Designing a minibinder for a bacterial GIY-YIG nuclease family protein

The target is a bacterial protein of the GIY-YIG nuclease family. Its binding site is a largely helical, hydrophobic surface bordered by charged side chains and loops.

Target sequence: MIENPQFILDEFVAEMRNRLKFDFNSYEIKHELWKAPHHTKDLPLGYGAVYIFTLVESSQAKAPPNRALKVGKAGPNSNARFKYQHYKSGSAKSTLAGAIENNPLLWSYIGFPGISVDVGEWIRNNTDRDNFYIAENKKEIIDFLEIYFKAILGPVFEGSLSNKA

Starting minibinder, 76 residues in three helices: MSEFEEYSFERRMKNIAKLMKKLLKFFKKNPSSKDDFPVEVDNVYRFFKRPIARFDEEERKELLKKFEKVMEKFMQ

Modelled complex:
Amino acid sequence: MIENPQFILDEFVAEMRNRLKFDFNSYEIKHELWKAPHHTKDLPLGYGAVYIFTLVESSQAKAPPNRALKVGKAGPNSNARFKYQHYKSGSAKSTLAGAIENNPLLWSYIGFPGISVDVGEWIRNNTDRDNFYIAENKKEIIDFLEIYFKAILGPVFEGSLSNKA
Amino acid sequence: MSEFEEYSFERRMKNIAKLMKKLLKFFKKNPSSKDDFPVEVDNVYRFFKRPIARFDEEERKELLKKFEKVMEKFMQ
């Protein structure tokens, strides 16, 4: 069964509040879904984000169990990573574009046609993107939530040098 | 892609252990006024009840071993 990112978030927030006694509520994390085909928007000022790229149902991929390709995060001052870097051909392996380009053995698995297609355009047309905005004064939650999503969703592409930050 | 799926499982397990470690480090650095640290360690362990329910029995056994090692480190 494919896990709903909003349900996973609500579960995370409830457990963080009730079991671990963190002082925040689910309404303090704003959710914005960009359905394929999508255009990116700026990261809101004063917010970091955790985000999830999910393969659309119409793709001809064999797809991982939750169709998740990548879970990422951006700090409050990292709009370039949030908005652009994951879609840019020739990017580092820590980006979705870079991960796809550098893993040709996974192309049939995810339904990527190959070098004849611009990777950024393919991402915009073939993934939905869930963005979860977290205020700067709660930035520890960014790290916890990113890892929680990775653990639950099992994205195809994870682990990179940039994830060390 | 059974080899990829096995690799993906190992990464998911690694992420669960990583999150537990980060939470325990956070609570050690930022003690709760309401709970002492051994109670917080137990609360962190119980926090993972839902994520580990998604794994089969053999996978859960391996995760529980990792949890025990992480907990031992922080209880010392």

All structures and outcomes here are computed predictions, and none has been measured. Each round applies mutations to the baseline, the best binder so far. Mutated residues always belong to the binder.

Round 1. Problem: Asp35 grazes target Lys21, and Asn43 grazes target Arg19 and Leu20. Is predicted binding better after D35E and N43L, or not? Solution: Not. It's far worse. The binder has no reliable placement, so contacts cannot explain the loss.

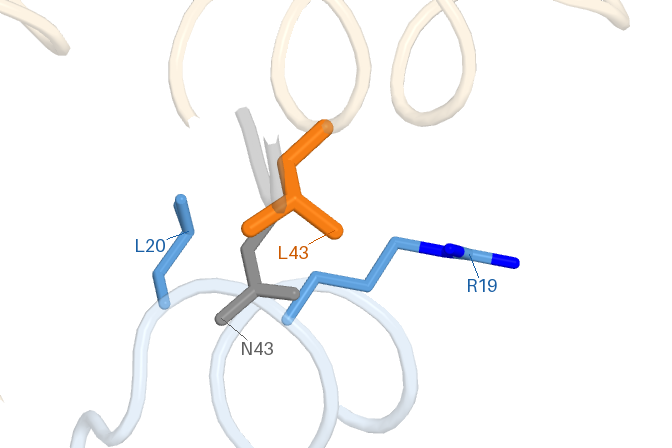
N43L beside target Arg19 and Leu20, with the old side chain gray, the new one orange and target residues blue. Here and below, any dashes link polar atoms that lie close in one sampled model; a bond that most other predictions lack is treated as absent in the text.

Round 2. Problem: Phe47 rests against target Phe12, Glu15, Met16, Leu20 and Tyr148, while Arg50 forms a salt bridge with target Glu11. How do F47Y and R50H change predicted binding? Solution: They erode it severely. No dependable arrangement emerges. A hydroxyl may suit this greasy patch poorly, and histidine is a short, mostly neutral substitute for arginine.

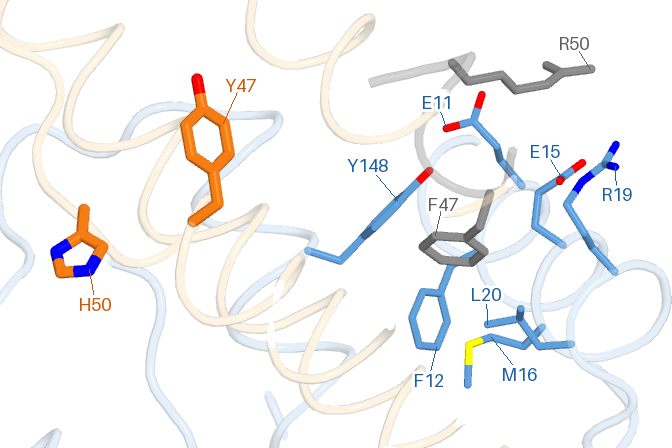
F47Y and R50H with target Glu11, Phe12, Glu15, Met16, Leu20 and Tyr148.

Round 3. Problem: Lys18 lies against target Ile147, and Arg50 pairs with target Glu11. Is the K18M and R50N variant predicted to bind more tightly or loosely than the baseline? Solution: Far more loosely. Its position is uncertain. Removing a positive charge opposite glutamate is a plausible cost, though K18M may contribute.

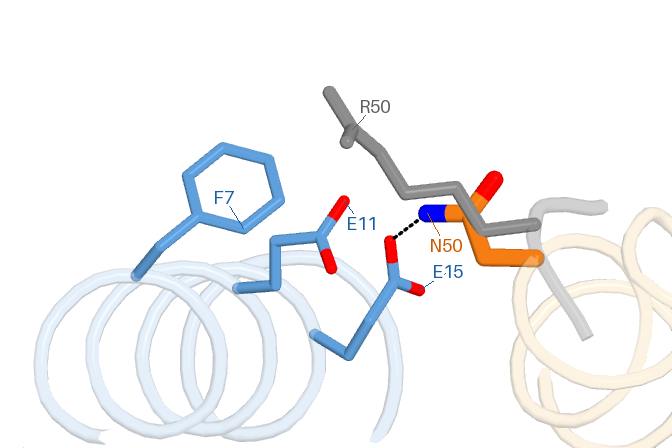
R50N with target Phe7, Glu11 and Glu15.

Round 4. Problem: Pro51 contacts target Tyr148 and Ile152, while Lys73, in helix 3, has no lasting target contact. Do P51L and K73D give better predicted binding? Solution: Better, yes, and both enter the baseline. Leu51 keeps proline's partners. Binder Arg50 gains a salt bridge to target Glu15 but nears the like-charged Arg19, and binder Phe47 loses target Phe12 and Met16. Replacing proline may let helix 2 settle more comfortably, although neither mutation is tested alone.

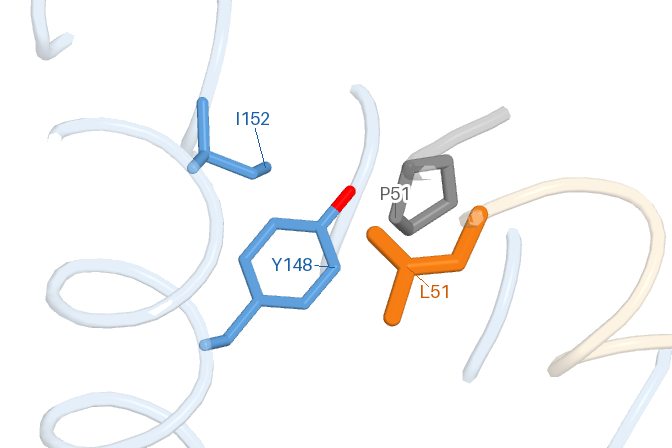
P51L with target Tyr148 and Ile152.

Round 5. Problem: Asn43 now hydrogen-bonds to the backbone of target Arg19, and Met75 makes no steady target contact. What do N43D and M75L do to modelled binding? Solution: They erode it greatly. Asp43 only brushes target Arg19 and Leu20, and Leu75 stays out of the interface. Aspartate's side chain cannot donate asparagine's hydrogen bond, which may explain the loss.

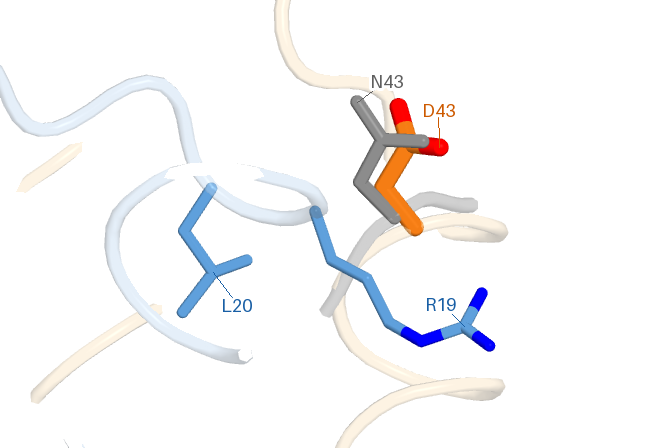
N43D with target Arg19 and Leu20.

Round 6. Problem: Phe4 nestles among target Leu106, Tyr109 and Val156, and Arg46 leans on target Arg19. Do F4R and R46G make a tighter or a looser predicted binder? Solution: Looser. Arg4 trades the hydrophobic contacts for a hydrogen bond to the backbone of target Val156, and Gly46 scarcely reaches target Arg19. Lost packing at either position could matter, and glycine may also destabilize helix 2.

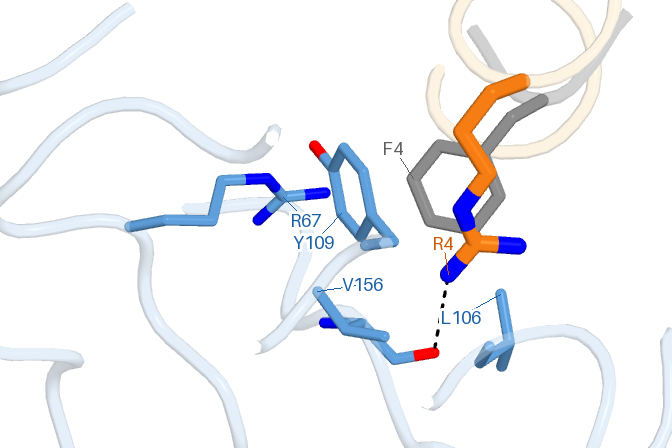
F4R with target Arg67, Leu106, Tyr109 and Val156.

Round 7. Problem: Phe26 meets target Phe22, Glu140 and Phe144, and Phe27 meets target Leu20 and Phe22. Is computed binding better after F26Y and F27V, or not? Solution: Not. It's much worse. Tyr26 retains both aromatic partners, but Val27 loses target Phe22 and only skims Leu20. Valine probably leaves this patch poorly covered, though the new hydroxyl may also cost something.

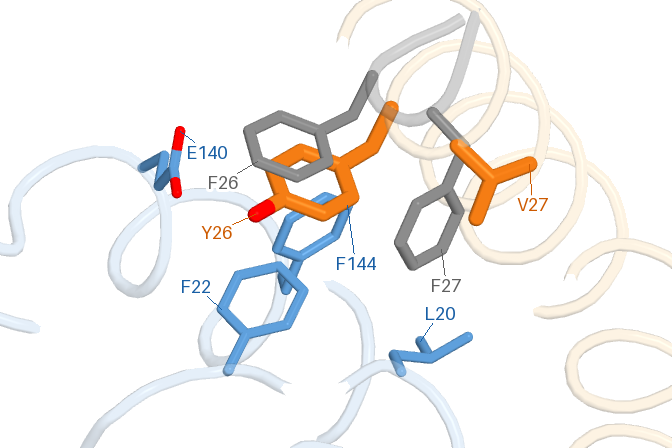
F26Y and F27V with target Leu20, Phe22, Glu140 and Phe144.

Round 8. Problem: Ser8 grazes target Gly154, and Phe47 contacts target Glu15, Leu20 and Tyr148. How do S8F and F47M change predicted binding? Solution: They erode it sharply. Phe8 reaches target Tyr109 and Val156, but Met47 loses target Leu20. The binder shifts, breaking its Asn15 hydrogen bond to target Glu158. Either the added bulk or the missing ring could unseat it.

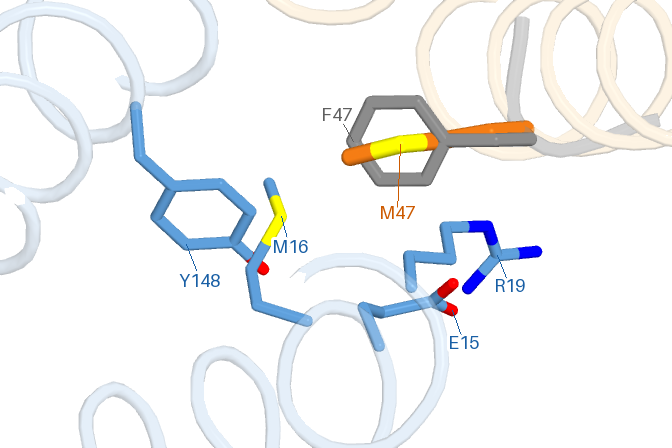
F47M with target Glu15, Met16, Arg19 and Tyr148.

Round 9. Problem: Phe4 touches target Leu106, Tyr109 and Val156, while Asn15 lies against target Lys150 and Ala151 and hydrogen-bonds to Glu158. Is the F4W and N15R variant expected to bind more tightly or loosely? Solution: Much more loosely. Trp4 keeps only target Leu106. Arg15 forms a salt bridge with target Glu158 and reaches Leu161, but sits close to the positive Lys150. Repulsion or excess bulk may outweigh the new bridge.

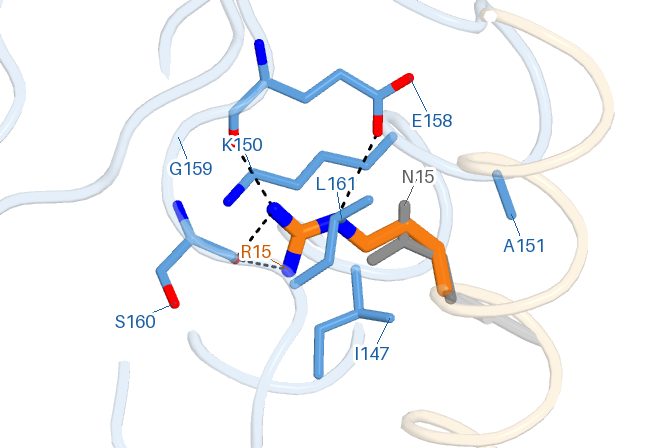
N15R with target Lys150, Ala151, Glu158 and Leu161.

Round 10. Problem: Asn15 hydrogen-bonds to target Glu158, and Leu23 fits against target Leu20 and Phe144. Is predicted binding better after N15K and L23W? Solution: No, it's far worse. The modelled complex is too uncertain to read. Lysine may be repelled by target Lys150, and tryptophan may overfill leucine's space.

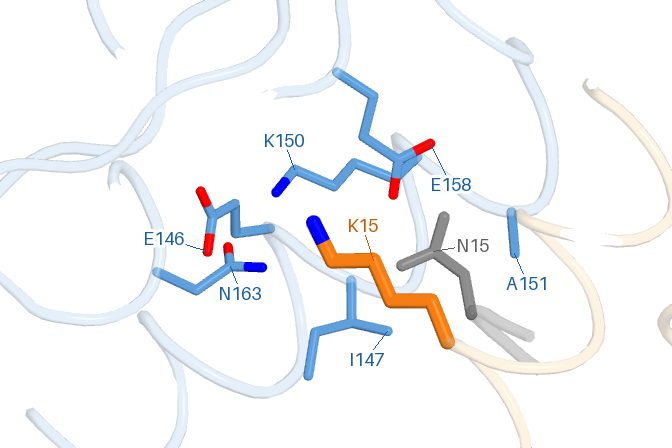
N15K with target Ile147, Lys150, Ala151 and Glu158.

Round 11. Problem: Arg12 rests on target Gly154, and Phe47 on target Glu15, Leu20 and Tyr148. How do R12K and F47H affect computed binding? Solution: They erode it heavily. No trustworthy binding mode remains. Histidine may be too polar for this patch, and lysine keeps arginine's charge without its broad hydrogen-bonding head.

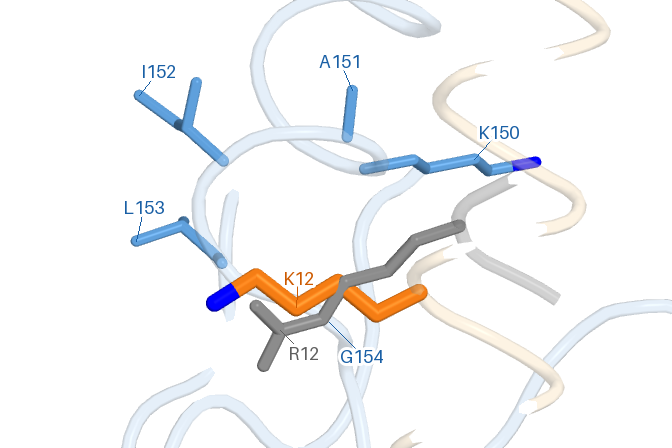
R12K with target Ala151, Ile152 and Gly154.

Round 12. Problem: Asn15 bonds to target Glu158 beside Lys150, and Arg50 pairs with target Glu15. Is the N15K and R50Q variant a tighter or a looser predicted binder? Solution: Far looser. It cannot be placed with confidence. The pair plausibly adds positive charge where it is unwelcome and removes it where it helps.

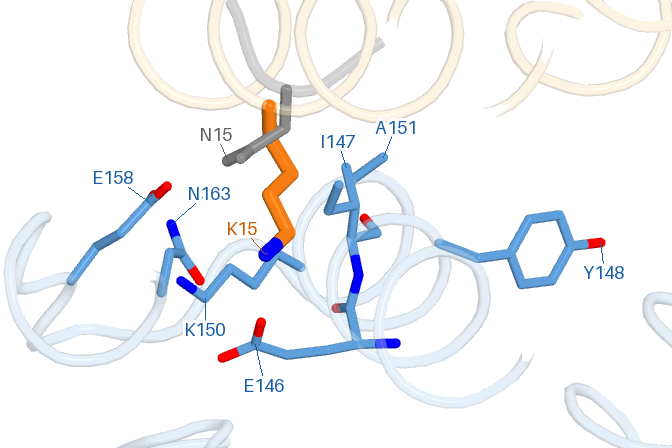
N15K with target Glu146, Lys150, Ala151 and Glu158.

Round 13. Problem: Ser8 lightly touches target Gly154, and Pro31, in a loop, has no steady target contact. Is modelled binding better after S8T and P31S, or not? Solution: Better, yes, and both join the baseline. Thr8 sits firmly against target Gly154, and binder Arg12 gains hydrogen bonds to the backbone of target Ala151 and Ile152. Threonine's extra methyl may help seat helix 1, though the loop mutation could act indirectly.

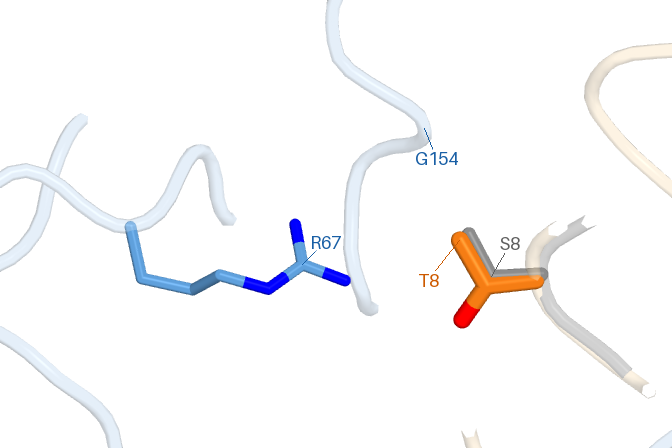
S8T with target Arg67 and Gly154.

Round 14. Problem: Phe4 contacts target Leu106, Tyr109 and Val156, and Asn15 contacts target Lys150, Ala151 and Glu158. How do F4R and N15A change predicted binding? Solution: They leave it about as is, and the baseline stays. Arg4 lies against target Tyr109. Ala15 keeps target Lys150 and Ala151 without the hydrogen bond, and binder Arg54 gains a salt bridge to target Glu3. Neither original side chain seems indispensable, although the new bridge may offset a loss.

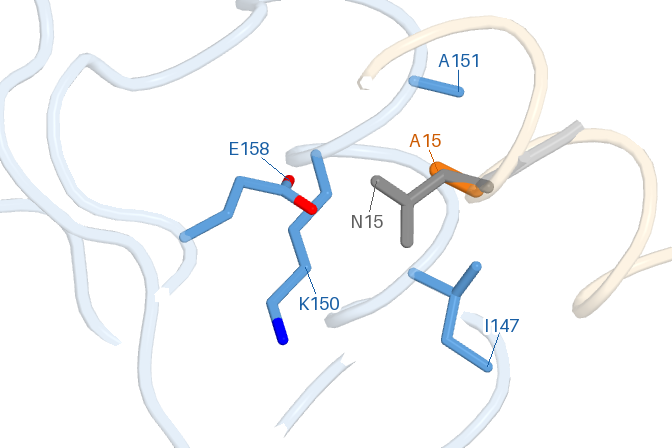
N15A with target Ile147, Lys150, Ala151 and Glu158.

Round 15. Problem: Phe4 covers target Leu106, Tyr109 and Val156, and Phe47 covers target Glu15, Leu20 and Tyr148. Is predicted binding tighter or looser with F4A and F47L? Solution: Far looser. Ala4 keeps only target Tyr109, Leu47 keeps only target Glu15, and the binder shifts. Since round 14 tolerates losing Phe4, the ring at position 47 is the likelier loss to matter, though alanine may simply be too small.

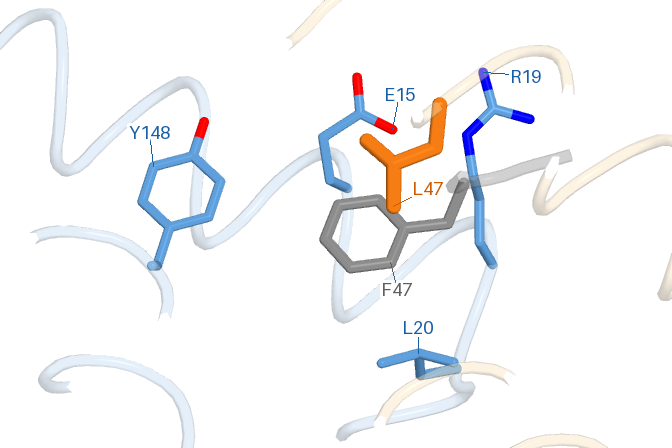
F47L with target Glu15, Arg19, Leu20 and Tyr148.

Round 16. Problem: Arg11, though near target Arg67, forms a salt bridge with target Glu158 and hydrogen-bonds to the Pro155 backbone. Asn43 bonds to the backbone of target Arg19. Is computed binding better after R11G and N43D? Solution: No, it's much worse. Gly11 hardly reaches target Glu158, and Asp43 swaps its hydrogen bond for a salt bridge to target Lys21. The binder moves, probably because polar anchors on both helices are gone.

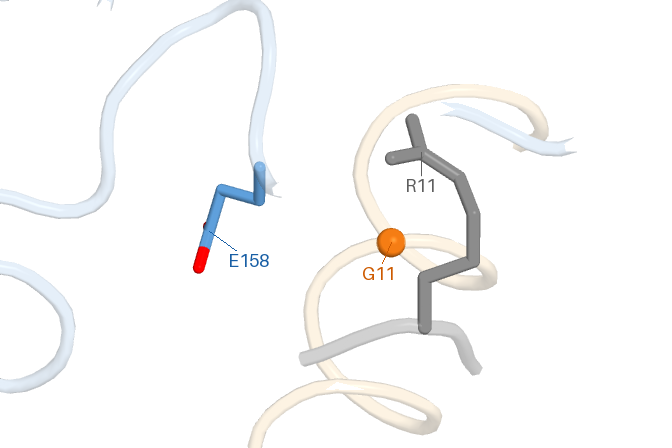
R11G with target Glu158.

Round 17. Problem: Arg11 holds target Pro155 and Glu158, and Asn43 holds target Arg19. What do R11W and N43S do to predicted binding? Solution: They erode it greatly. Trp11 lies against target Glu158 and Gly159 without arginine's polar bonds, while Ser43 preserves the backbone hydrogen bond. This suggests, without isolating it, that losing Arg11 is the larger cost.

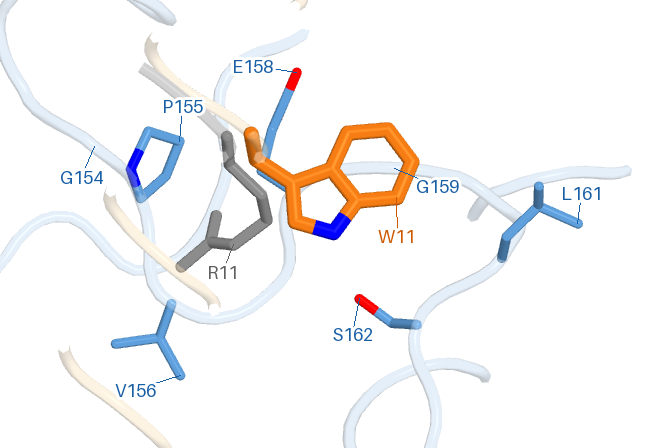
R11W with target Pro155, Glu158 and Gly159.

The best design carries S8T, P31S, P51L and K73D. It is predicted to bind far better than the start, with a confidently modelled interface.

Final sequence: MSEFEEYTFERRMKNIAKLMKKLLKFFKKNSSSKDDFPVEVDNVYRFFKRLIARFDEEERKELLKKFEKVMEDFMQ

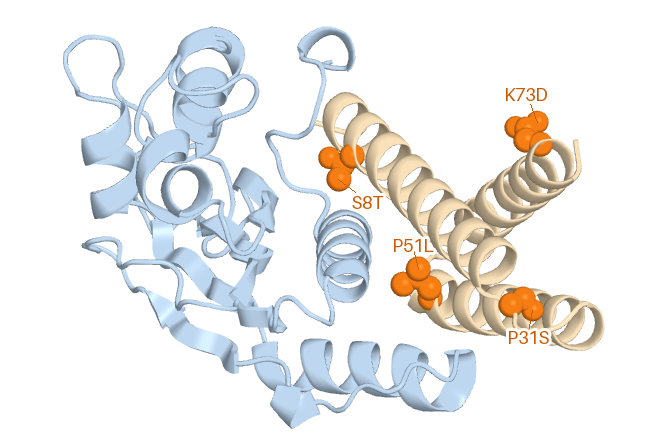
The final complex, with the target pale blue, the binder pale orange and side chains that differ from the start as orange spheres.

What does this target want from a binder? Because mutations come in pairs, preferences at single positions are inferences. The predictions favor a hydrophobic core in which binder Leu19, Leu23, Phe26, Phe27 and Phe47 cover target Leu20, Phe22, Phe144, Ile147 and Tyr148. They favor phenylalanine at position 47, where variants with tyrosine, methionine, histidine or leucine all fare far worse, and apparently leucine over proline at 51.

Around that core, they favor a compact threonine at binder position 8, arginines at 11 and 12 to grip target Glu158 and nearby backbone, a hydrogen-bond donor such as asparagine at 43, and arginine at 50 facing target Glu11 and Glu15. Binder positions 4 and 15 allow some latitude, with 15 best kept small and neutral. The predictions discourage long positive side chains at 15, aspartate at 43, neutral replacements at 11 or 50, and shrinking or enlarging the core side chains.